Mutating a nanobody against a flavin reductase

The target was a flavin reductase from Rhodospirillales, possibly one domain of it: MKYKNVSIDQTRFRSVLGLFATGVTIVTGMTENKTPVGLTVNAFTSLSLSPPLVLFCLDKKTASIDAFDRGNGFALNMLNEDQKNLSVIFSTKVEDRFAEVDHTFWDTGVPILNGCLANLECKIESIHSGGDHLIIVGLVERLQQSKNGRPLLYFKGDYAQISTAK

The starting binder was a nanobody (VHH): QVQLQESGGGLVQAGGSLRLSCAASGTIRRANIMGWYRQAPGKEREFVAAINRDGFTLYADSVKGRFTISRDNAKNTVYLQMNSLKPEDTAVYYCAVILLFFGPFDDEYYWGQGTQVTVSS

A model of the two together, with the target as the first chain:
Amino acid sequence: MKYKNVSIDQTRFRSVLGLFATGVTIVTGMTENKTPVGLTVNAFTSLSLSPPLVLFCLDKKTASIDAFDRGNGFALNMLNEDQKNLSVIFSTKVEDRFAEVDHTFWDTGVPILNGCLANLECKIESIHSGGDHLIIVGLVERLQQSKNGRPLLYFKGDYAQISTAK
Amino acid sequence: QVQLQESGGGLVQAGGSLRLSCAASGTIRRANIMGWYRQAPGKEREFVAAINRDGFTLYADSVKGRFTISRDNAKNTVYLQMNSLKPEDTAVYYCAVILLFFGPFDDEYYWGQGTQVTVSS
């Protein structure tokens, strides 16, 4: 057995994790059959400066898991505060999601969402198992940021706003 | 603990109208996304419509222009007005609530028990 038996209530665990305020990202990818995929993620972190690495966590039961194999591209699309509608699209509508999502393409062929706070385009460098999730490590090959964007934030099970005055 | 209570299904002739409602209670009463899915016999459950707390709506192509989703945030209740019903709309309609959780875990999806809509030709 790789893990100790622990008794942490899952509802309590989710509640405590939600106290760590985060941004919101859409992770985009492409299947072998050229079908674009996307999922909403805030389990993203920086990992390394040299080489430039980031990671996100992907549920092993995700229907689109085959898009995220070693060597494949993916993008992290950090949402602007005005982009709440993307979470509705990626959480509910399963057909042709990208027909209604404003996007472009950079170097890897995965969708790069327009209007975001920032975008990171990556190649998958390594994949690791962590319980019921995969840790997807990406080598960042291209990035951009908006000049004046404000982030979409998540706190305590709901969206939040930066409270800074101008 | 989530409870979703659907109502408003029934039998209607083609061209008719029905209005479905679904109230959410407990921890999901402030849910960001509420919606409707449907499942016809022998087919997979399919998306019909969704609405977030701010009023953004999405519709399946097959229902655009005929169905209207709305919500009452104070009552935590979502509605589906179904007009110009066709025999193809016959299905069990499920209320759905999505609690967005952007941690390392997927969002939590909650489903009602379903209400039958039957459209006769």

Residues are numbered sequentially along each chain, not by an antibody scheme. Every structure and outcome here reflects a computed picture of the interface, and none was measured in a laboratory.

At the start, the binder's CDR3 loop laid F101, F102, P104 and F105 across a target surface that included R14, L17, V24, A43, H133 and Y154. Binder I33 in CDR1, with N52, F56 and L58 in CDR2, covered the target helix bearing N85, V88 and I89, while the framework met the loop beyond it. Binder R53 and D54 formed salt bridges with target D158 and K84, respectively. Each variant was built on the best design so far, the incumbent, and compared with it.

The first mutation, F102Y, was predicted to be harmless. The phenylalanine had rested against target V24, T40, N42, Y154 and Y159. Tyrosine kept Y154 but otherwise moved to target L17, G18, F20 and T22. Adding a hydroxyl thus gave the ring different neighbours without any advantage, and the starting design remained the incumbent.

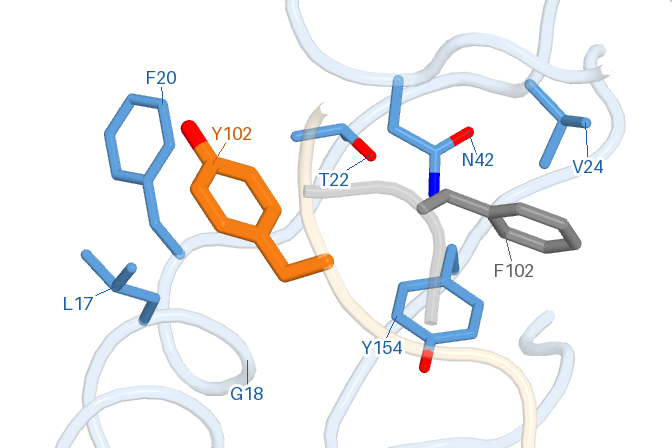
F102Y is shown near target L17, F20, V24 and Y154, with the old side chain gray, the new one orange and target residues blue. The close-ups each come from a single predicted structure, whose polar contacts are dashed; only those that persist from model to model count as bonds in the text.

I33W ranked lower and was discarded. Isoleucine had made a hydrophobic contact with target V88, whereas the tryptophan could not be placed with any certainty. Its large indole ring may have been too bulky to lie against the helix, although no reliable structure was available to confirm this.

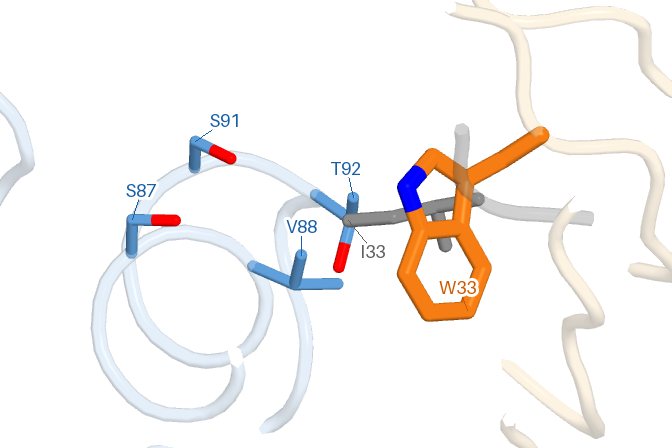
I33W is shown with target S87, V88, S91 and T92.

Y59W+G103Q left the ranking about where it was. Binder position 59 had no lasting target contact with either side chain. G103 had only grazed target N42 and A43, but Q103 made backbone hydrogen bonds with them and T40, lay against V41, and bonded to the backbone of target D59. Binder N32 and L100 meanwhile lost their packing against target Y159, which may have offset the gains. Neither mutation was kept.

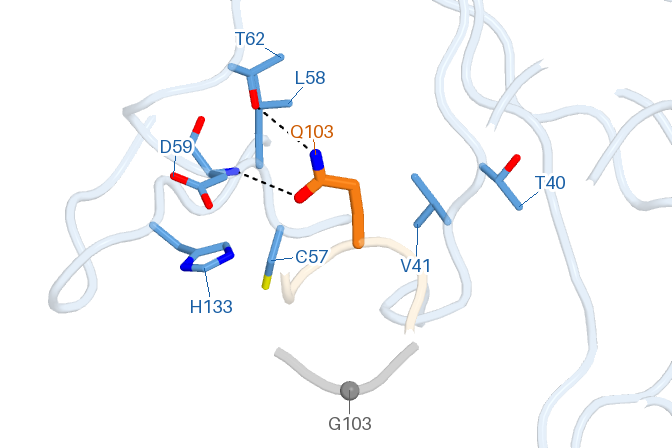
G103Q is shown near target T40, V41 and D59, with the old binder superimposed on the new pose.

L100A+Y109F also ranked level with the incumbent and was set aside. Binder L100 had hydrogen bonded through its backbone to target Y154 and leaned on Y159, while alanine simply packed against Y154. Without its hydroxyl, binder residue 109 exchanged a hydrogen bond to the target S91 backbone for contact with K93. Neither original side chain appeared essential.

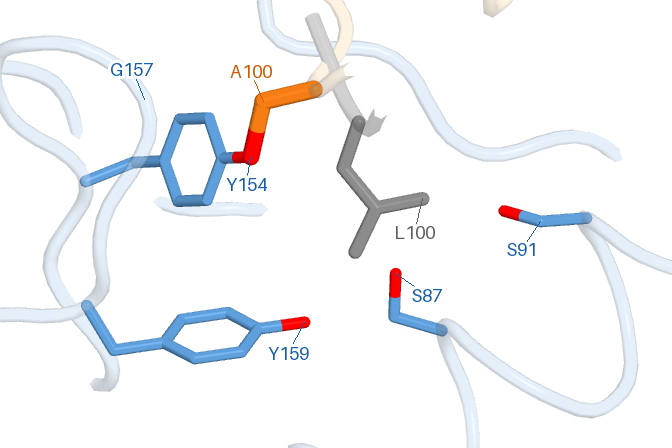
L100A is shown with target Y154, G157 and Y159.

The pair D54L+Y109H was predicted to be harmless, and the incumbent stood. Leucine replaced the salt bridge to target K84 with packing, which the long hydrocarbon stem of lysine permits, and histidine only brushed target S91. Elsewhere, binder R30 gained bonds to target G157 and D158, but binder R29 approached the similarly charged target R14, and some packing on V88 and Y159 disappeared. These changes may have cancelled out.

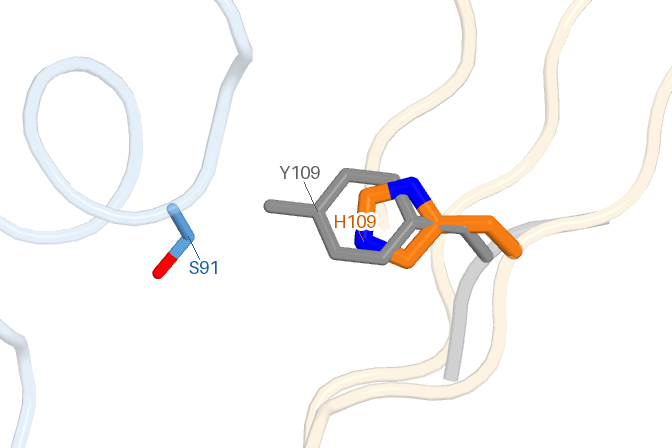
Y109H is shown beside target S91.

P104T+Y109F made no appreciable difference and was not adopted. Threonine preserved the proline's contact with target A43 and its backbone hydrogen bond to H133, but lost C57. Binder F109 again traded target S91 for K93, and binder L58 left target V88. The proline ring was apparently not needed to position that backbone bond.

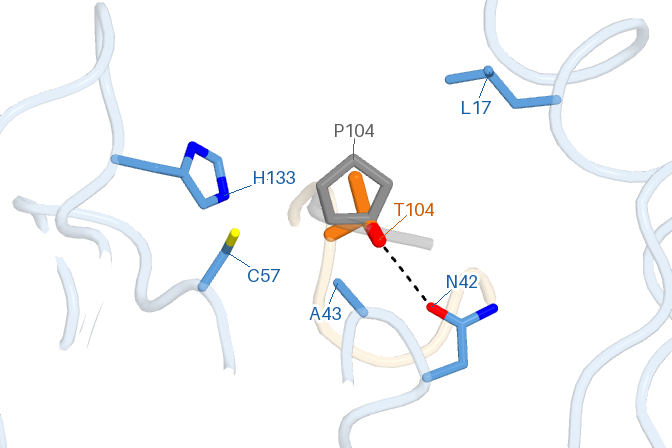
P104T is shown with target A43, C57 and H133.

R30G+D107P ranked higher and became the incumbent. Binder R30 had made no consistent contact, but G30 formed a backbone hydrogen bond with the backbone of target G157, as did its neighbour A31. Binder R29 and A31 also settled against target G157 and Y154, respectively, while binder N32 and L100 left Y159. In CDR3, proline gave up the aspartate's hydrogen bond to target S91 and only skimmed T40. Glycine's flexibility may have let CDR1 approach the target, and proline may have stiffened CDR3, but neither mutation was tested alone.

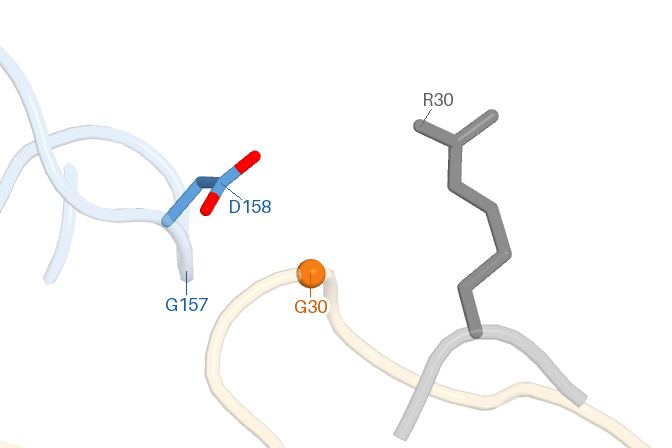
R30G is shown near target G157 and D158, with the old binder superimposed on the new pose.

On this new background, L58F+D106E was predicted to be harmless but was not retained. Binder residue 58 moved from target I89 to V94, exchanging one hydrophobic partner for another. Residue 106 lost its backbone hydrogen bond to target R14 and gained a bond to T62, but as glutamate it still held a negative charge near target D59. Part of the new CDR1 contact was lost, including the bond from binder G30 to target G157.

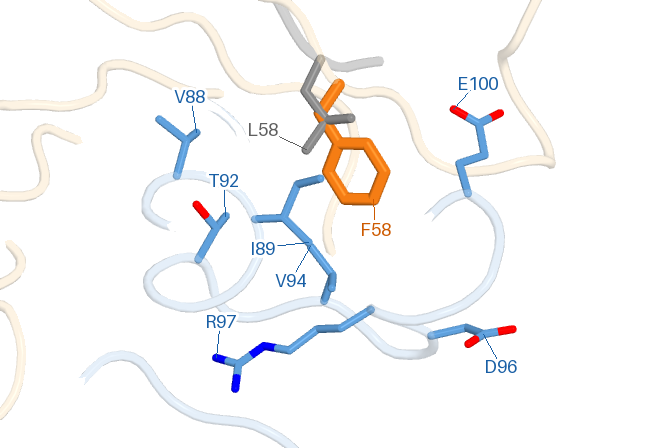
Binder L58F is shown with target V88, I89, T92 and V94.

P104Y ranked alongside the incumbent, which stayed in place. Proline had touched target C57 and hydrogen bonded through its backbone to H133, whereas tyrosine lay against target L17. Position 104 could evidently accept a much larger residue, perhaps because the new hydrophobic contact compensated for those lost.

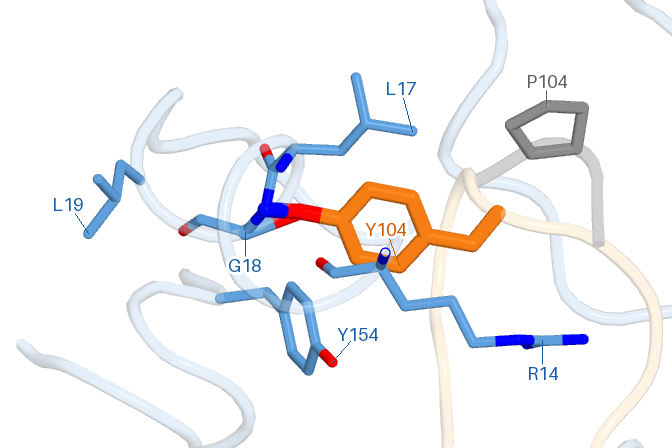
P104Y is shown near target R14, L17 and Y154, with the old binder superimposed on the new pose.

I33L+E108F was predicted to be harmful and was rejected. In the incumbent, binder I33 touched target V88 and T92, but leucine reached only V88. Binder F108 still lay against target R14 but could not make the glutamate's salt bridge. Binder G30, N52 and F102 also lost contacts. The altered branching at 33, the missing charge at 108, or both could have been responsible.

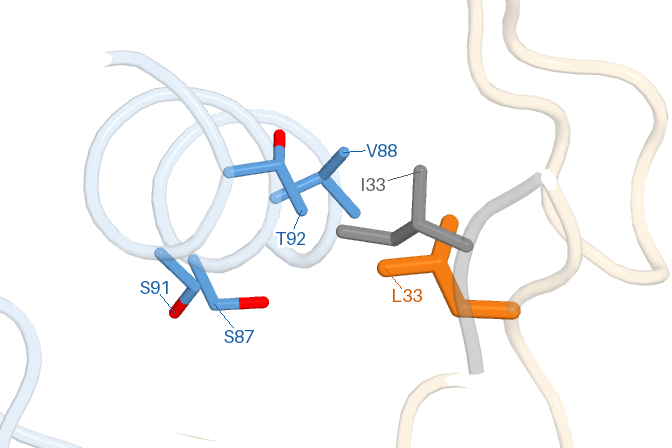
I33L is shown with target S87, V88, S91 and T92.

F56Y had little effect on the ranking and was not kept. Both rings packed against target N85 and V88, and no other contact changed. The aromatic face seemed to do the work here, since the added hydroxyl found no partner on the target.

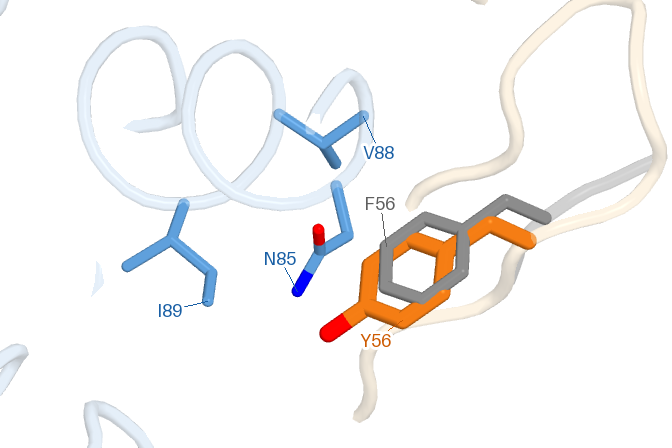
F56Y is shown beside target N85, V88 and I89.

F102M was predicted to be harmless, leaving the incumbent unchanged. The phenylalanine had been seated against target V24, Y154 and Y159, while the flexible methionine made only glancing contact with Y154. The contacts did not explain why so much packing could be lost without penalty.

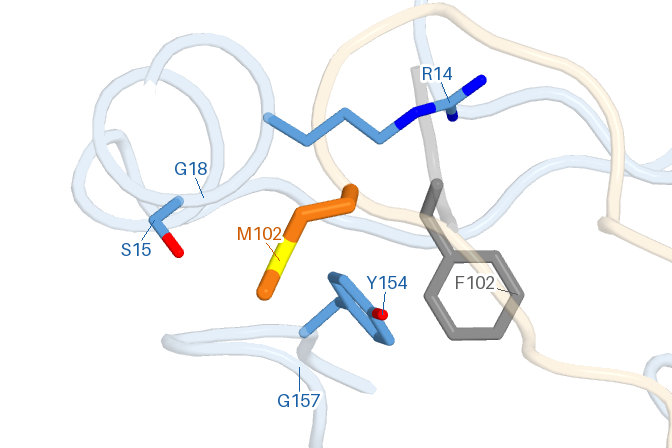
F102M is shown near target R14, G18 and Y154, with the old binder superimposed on the new pose.

G30F+F101Y ranked neither higher nor lower and was passed over. Binder F30 packed against target G157 in place of the glycine's backbone bond, and Y101 kept target R14 while losing L17 and Y154. Other CDR1 contacts receded, but binder Y37 and P107 gained packing on target K93 and S91, respectively. In this combination, at least, glycine at 30 was dispensable.

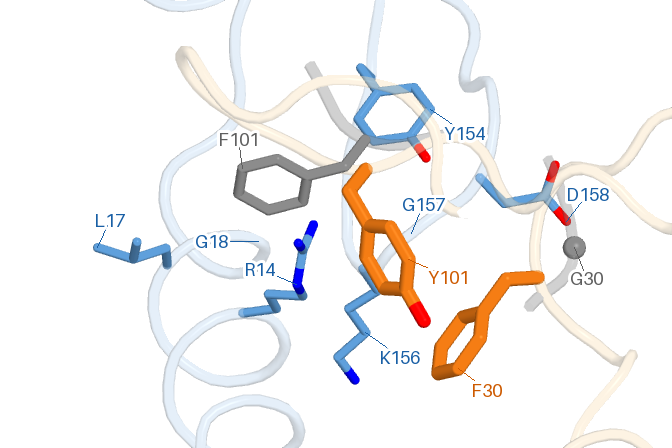
G30F and F101Y are shown with target R14, L17, Y154 and G157.

With F102W the ranking again held steady, and phenylalanine was retained. Of target V24, Y154 and Y159, the larger ring kept only Y154. Binder R29, G30 and A31 lost contacts, while Y37 and P107 gained them. Position 102 had now tolerated tyrosine, methionine and tryptophan, suggesting that no exact fit was required among large, mostly nonpolar side chains.

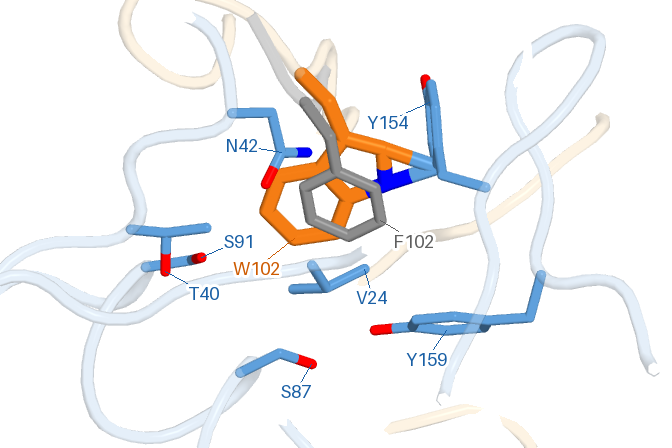
F102W is shown with target V24, N42, Y154 and Y159.

L58V was predicted to be harmless but did not displace the incumbent. Leucine had rested on target I89, whereas valine met V88 and V94, and binder N52 gained a hydrogen bond to target N85. As with phenylalanine at 58, this patch seemed to offer alternative partners for hydrophobic side chains of different sizes.

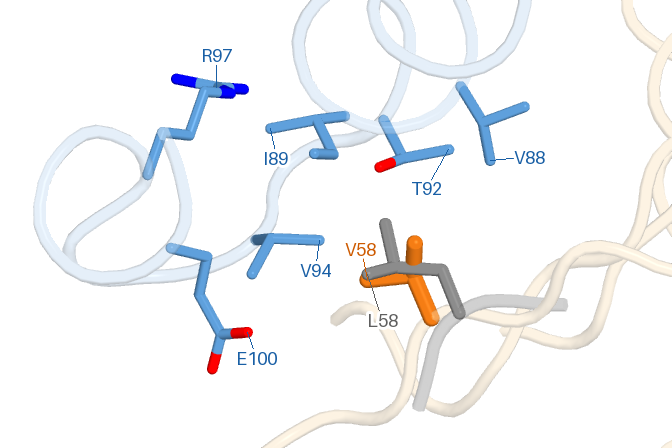
Binder L58V is shown with target V88, I89 and V94.

The variant I33K ranked lower and was dropped. Lysine replaced the packing against target V88 and T92 with hydrogen bonds to S91 and T92, and binder R29, G30 and A31 lost contacts with target G157 and Y154. Since F102W had shed the same CDR1 contacts harmlessly, the likelier cause lay at position 33 itself. New hydrogen bonds may not repay the cost of losing hydrophobic packing and drawing a charge out of water.

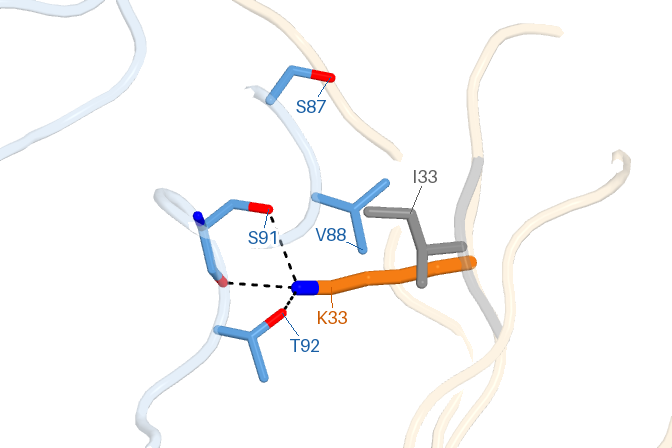
I33K is shown with target S87, V88, S91 and T92.

Y59I was predicted to be helpful and became the incumbent. Neither tyrosine nor isoleucine at this CDR2 position made a lasting contact with the target. Elsewhere, binder Y109 gained a hydrogen bond to the target K93 backbone, while binder A31 and P104 lost packing on target Y154 and C57, respectively. The mutation may have altered how the nanobody sat, but the contacts gave no clear explanation.

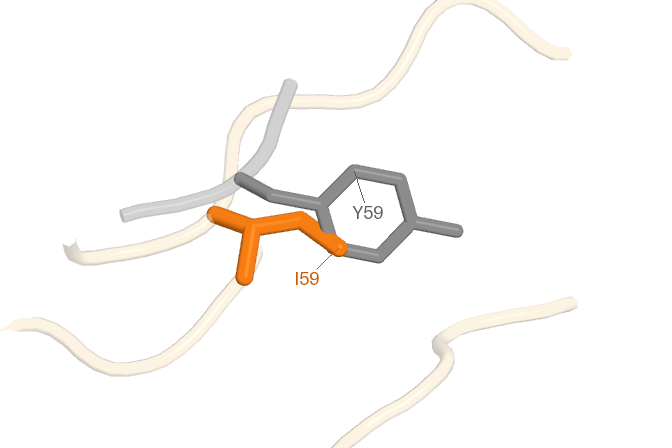
The binder mutation Y59I is shown with no target residue near enough to be drawn.

The best design overall carried R30G+D107P+Y59I. It ranked far higher than the start, and its interface was predicted with moderate confidence.

Its sequence was: QVQLQESGGGLVQAGGSLRLSCAASGTIRGANIMGWYRQAPGKEREFVAAINRDGFTLIADSVKGRFTISRDNAKNTVYLQMNSLKPEDTAVYYCAVILLFFGPFDPEYYWGQGTQVTVSS

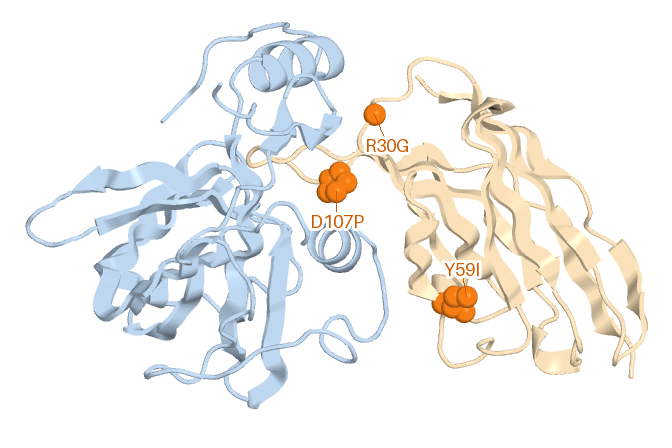
The final complex is shown with the target pale blue, the binder pale orange and the side chains that differ from the start as orange spheres.

Taken together, the predictions favored a binder that covered the target helix around V88 with hydrophobic side chains: isoleucine at 33, an aromatic ring at 56 and a nonpolar residue at 58. In CDR3, aromatic residues at 101 and 105 lay against target R14 and L17, and a large, mostly nonpolar residue at 102 met target Y154. Binder R53, D54 and E108 supplied charges complementary to target D158, K84 and R14. Of these, D54 was replaceable in one paired variant, and R53, like F105, was never tested.

The predictions also favored glycine at 30 together with proline at 107, a combination that brought the CDR1 backbone against target G157, and isoleucine at binder position 59, outside the contact surface. The substitutions tried at 56, 58, 102 and 104 were tolerated but brought no gain. The changes to avoid were tryptophan or lysine at 33, and leucine there combined with phenylalanine in place of E108. Against this target, the predictions argued for keeping a compact, β-branched hydrophobic side chain at 33 and, less certainly, a negative charge at 108.